# Two helices on uS5: what each mutation did to the predicted interface

The binder covers a patch of its target where strands rich in lysine run beside a helix that offers two tyrosines and some greasy side chains. A surface like this presents positive charge at one edge and aromatic, nonpolar footing in the middle. The target is the small ribosomal subunit protein uS5, a component of the ribosome's small subunit, and the binder is a minibinder of 69 residues.

Target sequence, uS5: MYINNEEIFEEKVLQVNRVSKKTKGGNKIGFSVLVVVGDKKGKVGVGLGKARDVQSSIRKAILYAKKHMIKTPIANGTIPHEIFIKLGAAKILLKPASEGTGVIAGGPVRAVVEVAGIRNILSKILGTNNKASNVYATIEALKQLTEMQKRVSERSSVKSEKASATDKSKK

Starting design: DDEEFDEFLEDMEEELEYLADEGKYDNEEFFEKLADMFVETAFYGKWHGQEEKAIELLKKIIEVAKKRQ

This is the structural model for those sequences.
């Protein structure tokens, strides 16, 4: 049974932690599961699922990730420009790479970019080695690539429009 | 959804309360777990447009960290 490519998501479980909670019924043990999902076409999401068993935690994490996906720009199998991100103790540098380079990334960064569909990228983990921190920082970096392109476009359009209006008003 | 984010916050508060119990974790594991919670809360607060609620929990996380010192 084959599913269409728009409904096919690659899912990677990155971390399974046993957690303990204080609830109304006393102390309980549960699980916290970190996953990344992506369509290999630029959509990627991260999810955290918390439940009393691992399977339920995975299911929650996947559902969360699918509901809160971002789209990252991919051109020629890579990102459009380099980006450095600092999120808490995480420091991640991502650089575009030419075809044939492959994914040069530590585990957390690799998982994110691979499910997003990035085939060629250079990266460095420059801060903490904490897996969750680096996953979230990578997601933020990819999100900011889109936001940075949007802001540059808006600033150029505003500047051009203001310059035109000023010329008209002068004369 | 707002309801999904409220459930996330509730789960995180329950975990934070347990984590805050003295003697449950050594310092390295304790601060590693707090760092995970901080980043997760900050990220999802931004995602859901619920930064004010997220900041409330982030403050609690910081207070728990300060008390451990």
């Amino acid at each position: 049974m084959y599913i269409n490519n728009e409904e096919i998501f690659e899912e990677k479980v990155l971390q399974v932690n046993r957690v303990s909670k204080k609830t109304k019924g006393g102390n309980k043990i549960g699980f916290s599961v970190l996953v990344v999902v992506g369509d290999k076409k630029g959509k990627v999401g991260v999810g955290l699922g918390k439940a009393r068993d691992v399977q339920s935690s995975i299911r929650k994490a996947i559902l969360y990730a699918k509901k809160h996906m971002i789209k990252t720009p991919i051109a020629n199998g890579t990102i459009p420009h380099e980006i450095f991100i600092k999120l808490g103790a995480a420091k991640i540098l991502l650089k575009p790479a030419s075809e044939g380079t492959g994914v040069i990334a530590g585990g957390p960064v690799r998982a994110v970019v691979e499910v997003a569909g990035i085939r060629n990228i250079l990266s460095k983990i420059l801060g903490t080695n904490n897996k969750a921190s680096n996953v979230y920082a990578t997601i933020e970096a990819l999100k900011q690539l889109t936001e940075m392109q949007k802001r540059v476009s808006e600033r150029s359009s505003v500047k051009s429009e203001k310059a035109s209006a000023t010329d008209k008003s002068k004369k | 959804d707002d309801e999904e984010f409220d459930e996330f916050l509730e789960d995180m508060e329950e975990e934070l309360e347990y984590l805050a119990d003295e003697g449950k974790y050594d310092n390295e594991e304790f601060f590693e777990k707090l760092a995970d919670m901080f980043v997760e809360t900050a990220f999802y607060g931004k995602w859901h447009g619920q930064e004010e609620k997220a900041i409330e929990l982030l403050k609690k996380i910081i207070e728990v960290a300060k008390k451990r010192q």

Nothing described here was made or tested in a laboratory; the structures and the effects on binding are all computed.

In the starting model, helix 1 of the binder lies along the target's lysines. Binder E4 forms a salt bridge with target K67, E15 with K50 and D21 with K22, while binder Y18 packs against S20, K21, K22 and N27. Helix 2 covers the greasier ground: binder F43 sits on target V46, Y136 and I139, and binder Y44 and H48 both meet target Y64. Binder D36 hydrogen-bonds to target N130.

Each design below was built from the incumbent, meaning the best design so far, and replaced it only if it was predicted to do better. The starting design was the first incumbent.

## 1. E15S and Y44M

This design carried two mutations, E15S on helix 1 and Y44M on helix 2. It was a much poorer predicted binder, and the incumbent stayed. E15 had packed on target V19 and paired with K50, while Y44 had packed on Y64 and Y136 and hydrogen-bonded to the backbone of V46. The model did not settle on a placement for the new design, so its contacts cannot be read. Serine has no charge to offer K50 and methionine has no hydroxyl or ring, so either change may have hurt; the pair does not say which mattered more.

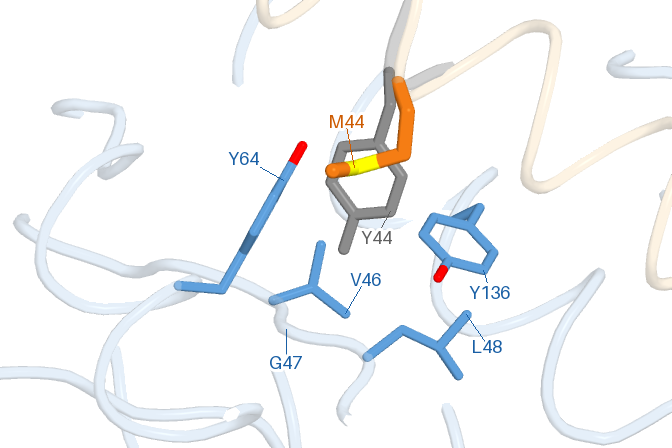
Close-up of Y44M laid onto the earlier design's pose, with the old side chain in gray, the new one in orange and target residues V46, G47, L48, Y64 and Y136 in blue. The close-ups each come from a single predicted structure, whose polar contacts are dashed; the text counts only contacts that most of the models share.

## 2. D36Y

The single mutation D36Y, on helix 2, was predicted to destabilize the complex severely, and the incumbent was kept. D36 had hydrogen-bonded to target N130, in a loop. With tyrosine there, no trustworthy placement emerged. A likely reason is that a small acidic side chain suited this polar spot and a bulky aromatic one did not.

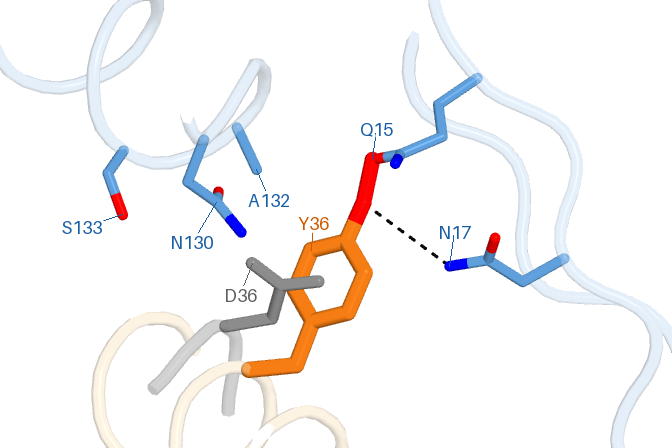
Close-up of D36Y, with target residues Q15, N17, N130, A132 and S133.

## 3. W47V

Here W47, toward the end of helix 2, became valine. The result was a better predicted binder, and it became the new incumbent. The tryptophan had packed on target H68, M69 and I70; the valine only grazed Y64 and H68. Elsewhere, binder E15 gained packing on K21 and E4 lost its packing on K67. The contacts do not explain the gain, since the mutated position gave up more than it won. They suggest only that the large aromatic surface was not needed here.

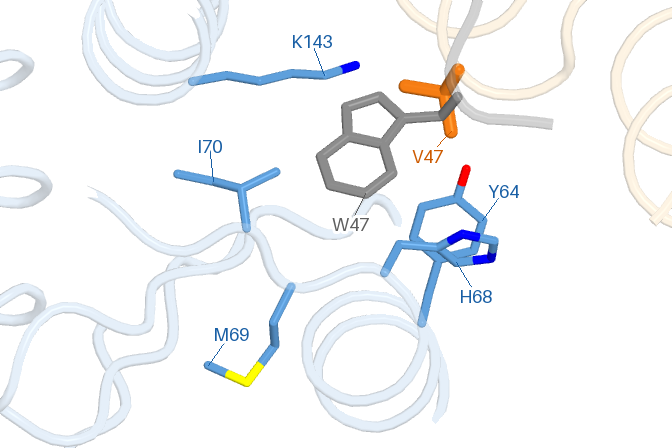
Close-up of W47V, with target residues Y64, H68, M69, I70 and K143.

## 4. E15K

E15K swapped an acid for a base in the middle of helix 1. By the model, this design was far less likely to bind, and the incumbent remained in place. E15 had packed on target V19 and K21 and held a salt bridge with K50. No dependable pose was found for the lysine version. Charge is the probable culprit: a lysine facing K21 and K50 would meet repulsion where glutamate had found attraction.

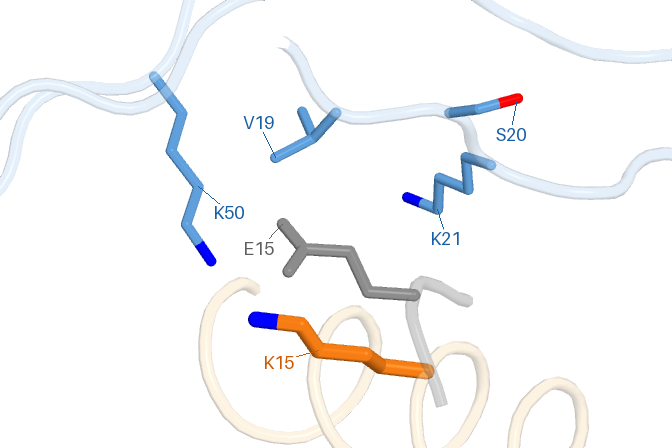
Close-up of E15K, with target residues V19, S20, K21 and K50.

## 5. A35F

The mutation A35F put a large ring on helix 2 in place of a methyl group. A large predicted loss followed, so the design was dropped. A35 had made no lasting contact with the target, and the model could not place the phenylalanine version with any certainty. The nearby target surface includes T128, N130 and S133, all polar, so a bulky nonpolar side chain was probably a poor match.

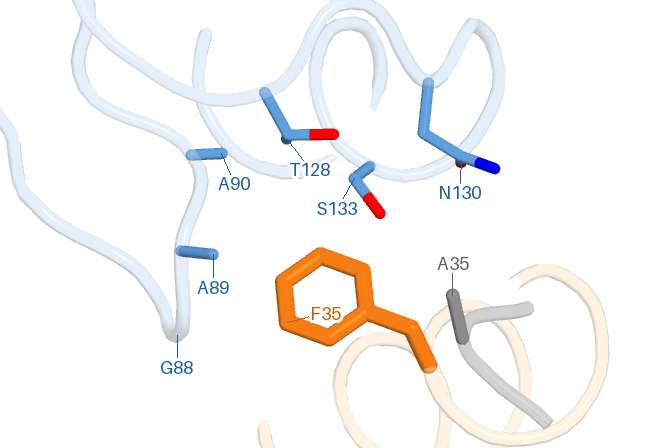
Close-up of A35F, with target residues G88, A89, A90, T128, N130 and S133.

## 6. M37L

M37L exchanged one nonpolar side chain for another on helix 2. It gave a better predicted binder, which took over as the incumbent. Neither the methionine nor the leucine held any steady contact with the target, and no other contact was seen to change. The interface therefore offers no explanation for this gain.

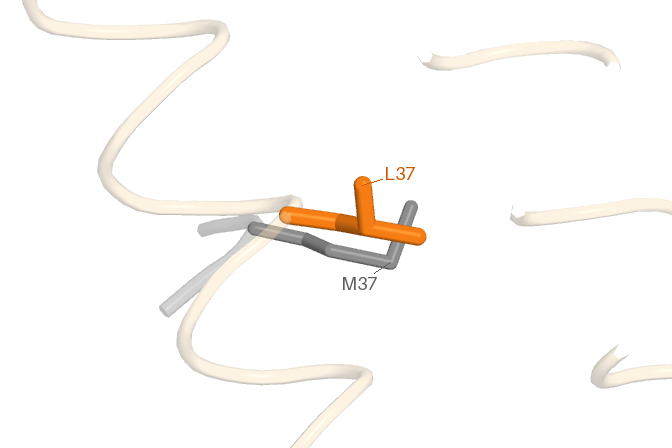
Close-up of M37L, where no target residue is close enough to be drawn.

## 7. E4T and H48M

Two mutations came together: E4T near the start of helix 1 and H48M near the end of helix 2. The design was predicted to bind far more weakly, and the incumbent held. E4 had packed on target Y64 and formed a salt bridge with K67; H48 had packed on Y64 and hydrogen-bonded to it. The new pose was too uncertain to interpret. Threonine cannot replace the charge facing K67, and methionine is a poor substitute for a histidine's hydrogen bond, but the blame cannot be divided between them.

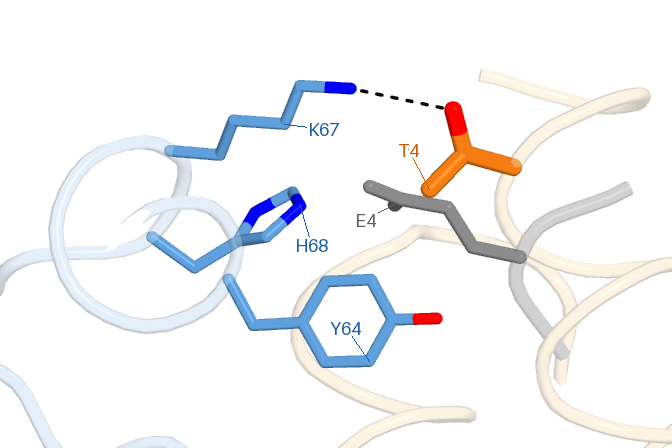
Close-up of E4T, with target residues Y64, K67 and H68.

## 8. E15F and H48Y

This design paired E15F on helix 1 with H48Y on helix 2. The complex was predicted to be strongly destabilized, leaving the incumbent unchanged. At stake were E15's salt bridge with target K50, its packing on V19 and K21, and H48's contacts with Y64. What replaced them is unknown, because the model reached no firm pose. As with serine and lysine at position 15, phenylalanine removes the negative charge beside K50, which may account for part of the loss; the share due to H48Y remains open.

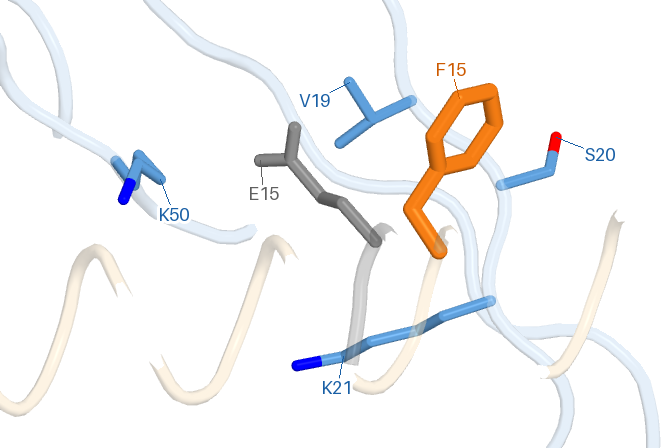
Close-up of E15F, with target residues V19, S20, K21 and K50.

## 9. F8Y

F8Y added a single hydroxyl to a ring on helix 1. For so small a change, the predicted loss was large, and the incumbent was retained. F8 had packed on target L48 and Y64. The tyrosine version gave no pose firm enough to compare. One possible reason is that the added polar group fitted poorly in a largely nonpolar setting.

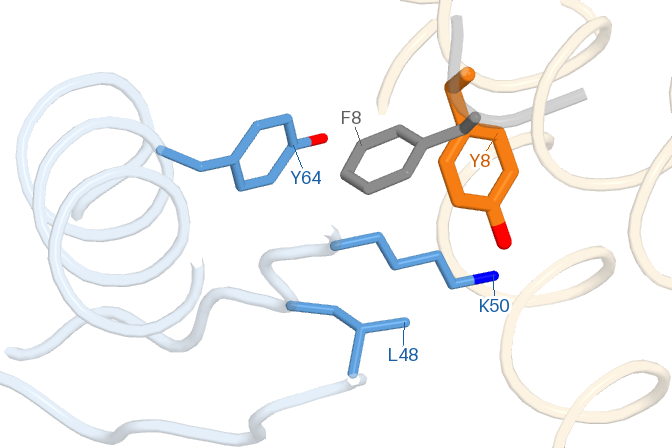
Close-up of F8Y, with target residues L48, K50 and Y64.

## 10. Y18N

In this design Y18, on helix 1, became asparagine. It was a much poorer predicted binder and was not carried forward. This time the pose was clear. The tyrosine had packed on target S20, K21 and N27; the asparagine instead hydrogen-bonded to the backbone of S20 and K22. Binder E14 also lost its packing on K21 and K22 and its backbone hydrogen bond with K22. The new hydrogen bonds apparently did not make up for the lost aromatic packing.

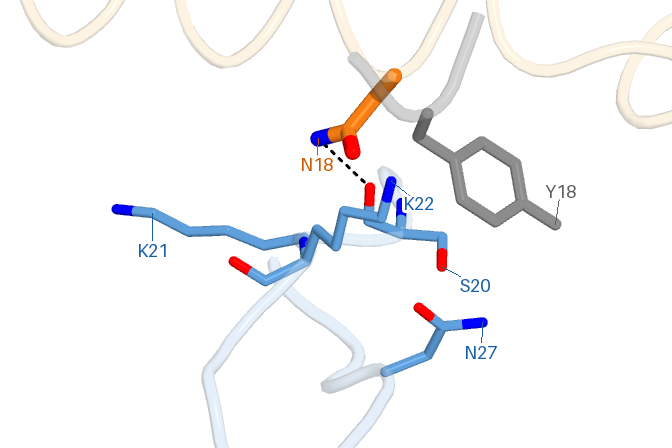
Close-up of Y18N, with target residues S20, K21, K22 and N27.

## 11. E14G and D26S

E14G, on helix 1, was combined with D26S, in the loop between the helices. Together they were predicted to stabilize the complex, and the design became the incumbent. E14 had packed on target K21, K22 and T23; the glycine lost that packing but kept the backbone hydrogen bond with K22. Position 26 made no steady contact before or after, and binder E15 lost its packing on K21. The contacts do not explain the gain, nor can it be assigned to one mutation.

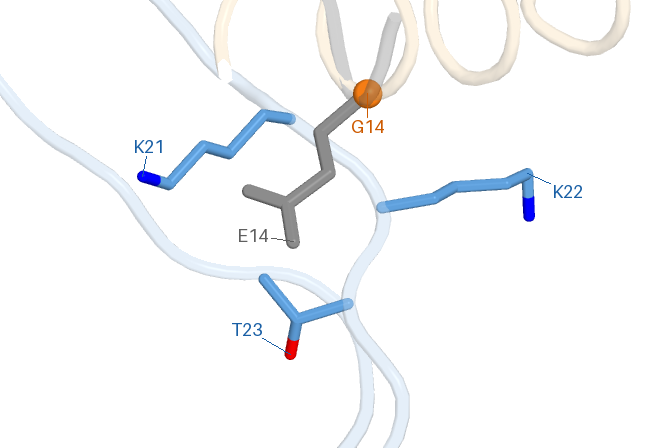
Close-up of E14G, with target residues K21, K22 and T23.

## 12. F8Y

The mutation F8Y was repeated, now on an incumbent carrying G14 and S26. The design was again far less likely to bind, by the model, and the incumbent stood. Here the pose could be read: the tyrosine still packed on target L48 and Y64 and added a hydrogen bond to the backbone of L48. Binder E4 gained packing on K67, while D11 lost its packing on K50. These contacts look no poorer overall, so they do not account for the loss. An unfavorable cost of placing a hydroxyl there remains a possibility.

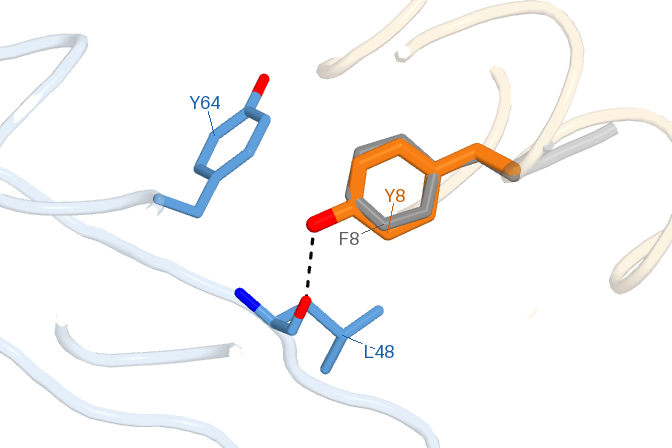
Close-up of F8Y, with target residues L48 and Y64.

## 13. H48V

H48V, tested alone, replaced a polar ring on helix 2 with a small nonpolar side chain. It brought a large predicted loss, and the incumbent was kept. The histidine had packed on target Y64 and hydrogen-bonded to it; the valine packed on Y64 and H68 but could not form that hydrogen bond. Around it, binder E4 and F8 lost their packing on Y64, while F8 and M12 moved onto K50. The missing hydrogen bond is a plausible reason for the loss.

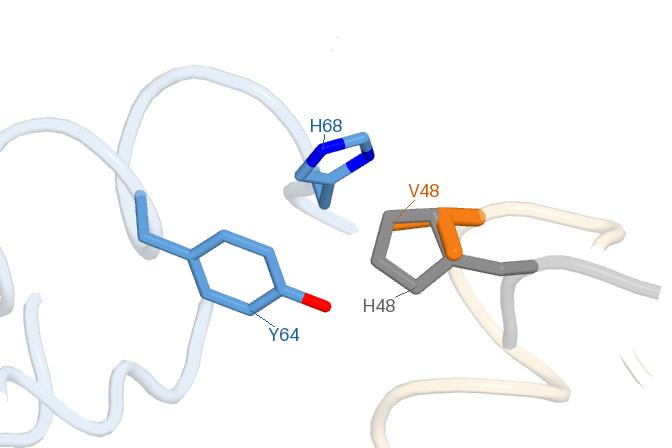
Close-up of H48V, with target residues Y64 and H68.

## 14. F8M and A35E

F8M on helix 1 was joined by A35E on helix 2. This was a better predicted binder and became the incumbent. Methionine kept the packing on target Y64 but gave up L48. Glutamate at position 35, where alanine had touched nothing steadily, hydrogen-bonded to T128 and S133 and packed on T128 and N130. A polar side chain among polar neighbors probably helped, although the two mutations were never separated.

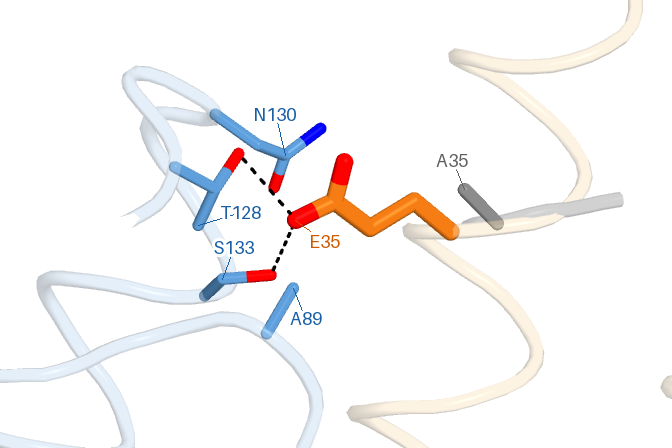
Close-up of A35E, with target residues A89, T128, N130 and S133.

## 15. F43M

F43M replaced an aromatic ring with a flexible nonpolar chain on helix 2. The predicted loss was large, and the incumbent stayed. The phenylalanine had packed on target V46, Y136 and I139; the methionine kept Y136, lost the other two and reached L87. Elsewhere, binder M8 left Y64 for K50, and E35 lost its contacts with T128 and S133, though E40 gained a hydrogen bond to S32. Methionine seems not to have filled the ring's place.

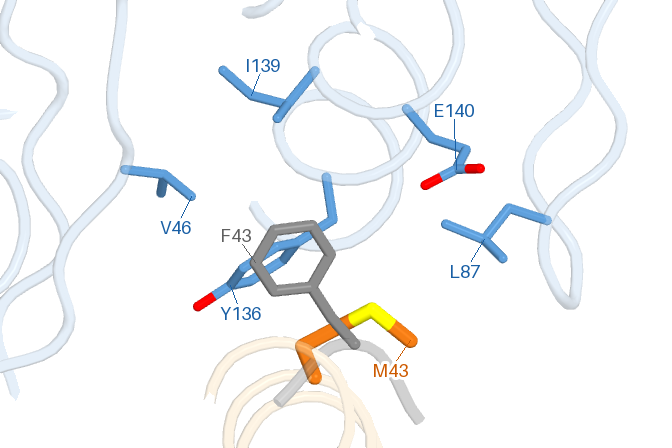
Close-up of F43M, with target residues V46, L87, Y136, I139 and E140.

## 16. E32D

E32D shortened an acidic side chain on helix 2 without changing its charge. Predicted binding was essentially unchanged, so the incumbent was not replaced. E32 had made only passing contact with target N130, whereas the aspartate hydrogen-bonded to it. That extra bond brought no visible predicted benefit.

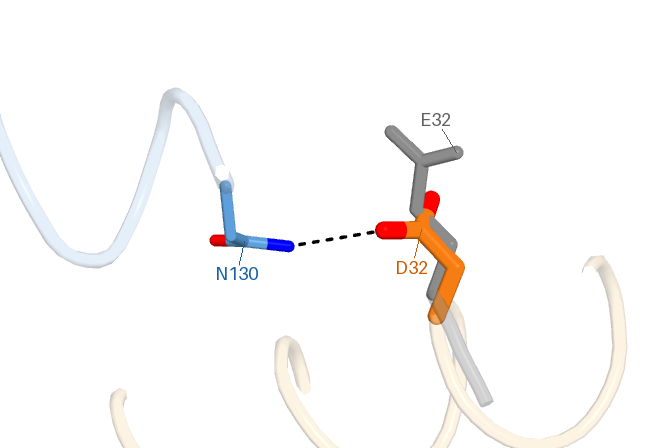
Close-up of E32D, with target residue N130.

## The final design

The best design overall was the one from trial 14, carrying F8M, E14G, D26S, A35E, M37L and W47V. It was a far better predicted binder than the starting design, and its interface was modelled with confidence.

Final design: DDEEFDEMLEDMEGELEYLADEGKYSNEEFFEKLEDLFVETAFYGKVHGQEEKAIELLKKIIEVAKKRQ

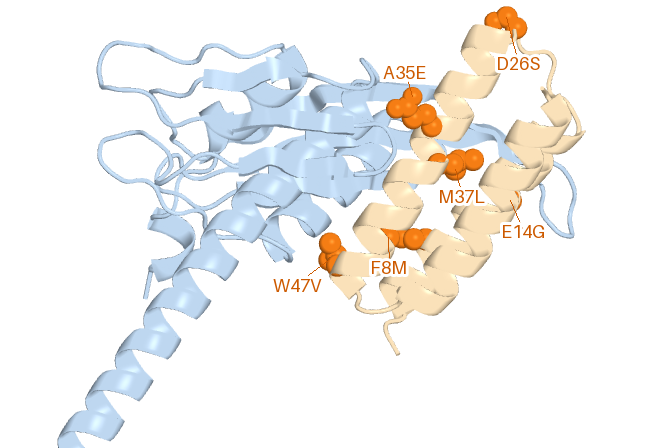
The whole final complex, with the target in pale blue, the binder in pale orange and the side chains that differ from the start as orange spheres.

## What this target wants from a binder

Along the target's lysines, the predictions favor acidic side chains on helix 1. The clearest case is E15, facing K50: serine, lysine and phenylalanine all lost heavily there, and lysine did so alone. E4, facing K67, looks similar, but its only replacement came with a second mutation. Acid is not required everywhere, since glycine at position 14 was part of a better pair and kept its backbone hydrogen bond with K22.

Aromatic side chains are favored at Y18, beside S20, K21, K22 and N27, and at F43, over V46, Y136 and I139. Y44 probably belongs with them, though it was tested only in a pair. At position 8, near Y64, the predictions favor a nonpolar side chain: tyrosine failed twice, while methionine appeared in a better pair.

H48 is best left as histidine, able to hydrogen-bond to Y64. Valine lost on its own, and methionine and tyrosine lost in company. Near N130, the predictions favor D36 over tyrosine, and glutamate over phenylalanine at position 35, with the caveat that A35E arrived alongside F8M. At position 32, glutamate and aspartate served equally well.

The things to avoid are positive charge facing the lysines, bulky rings at positions 35 and 36, and the loss of the aromatic anchors. Size for its own sake earned nothing at position 47, where valine was predicted to do better than tryptophan. The gain from leucine at position 37, which touches nothing on the target, is a reminder that contacts alone do not explain every prediction.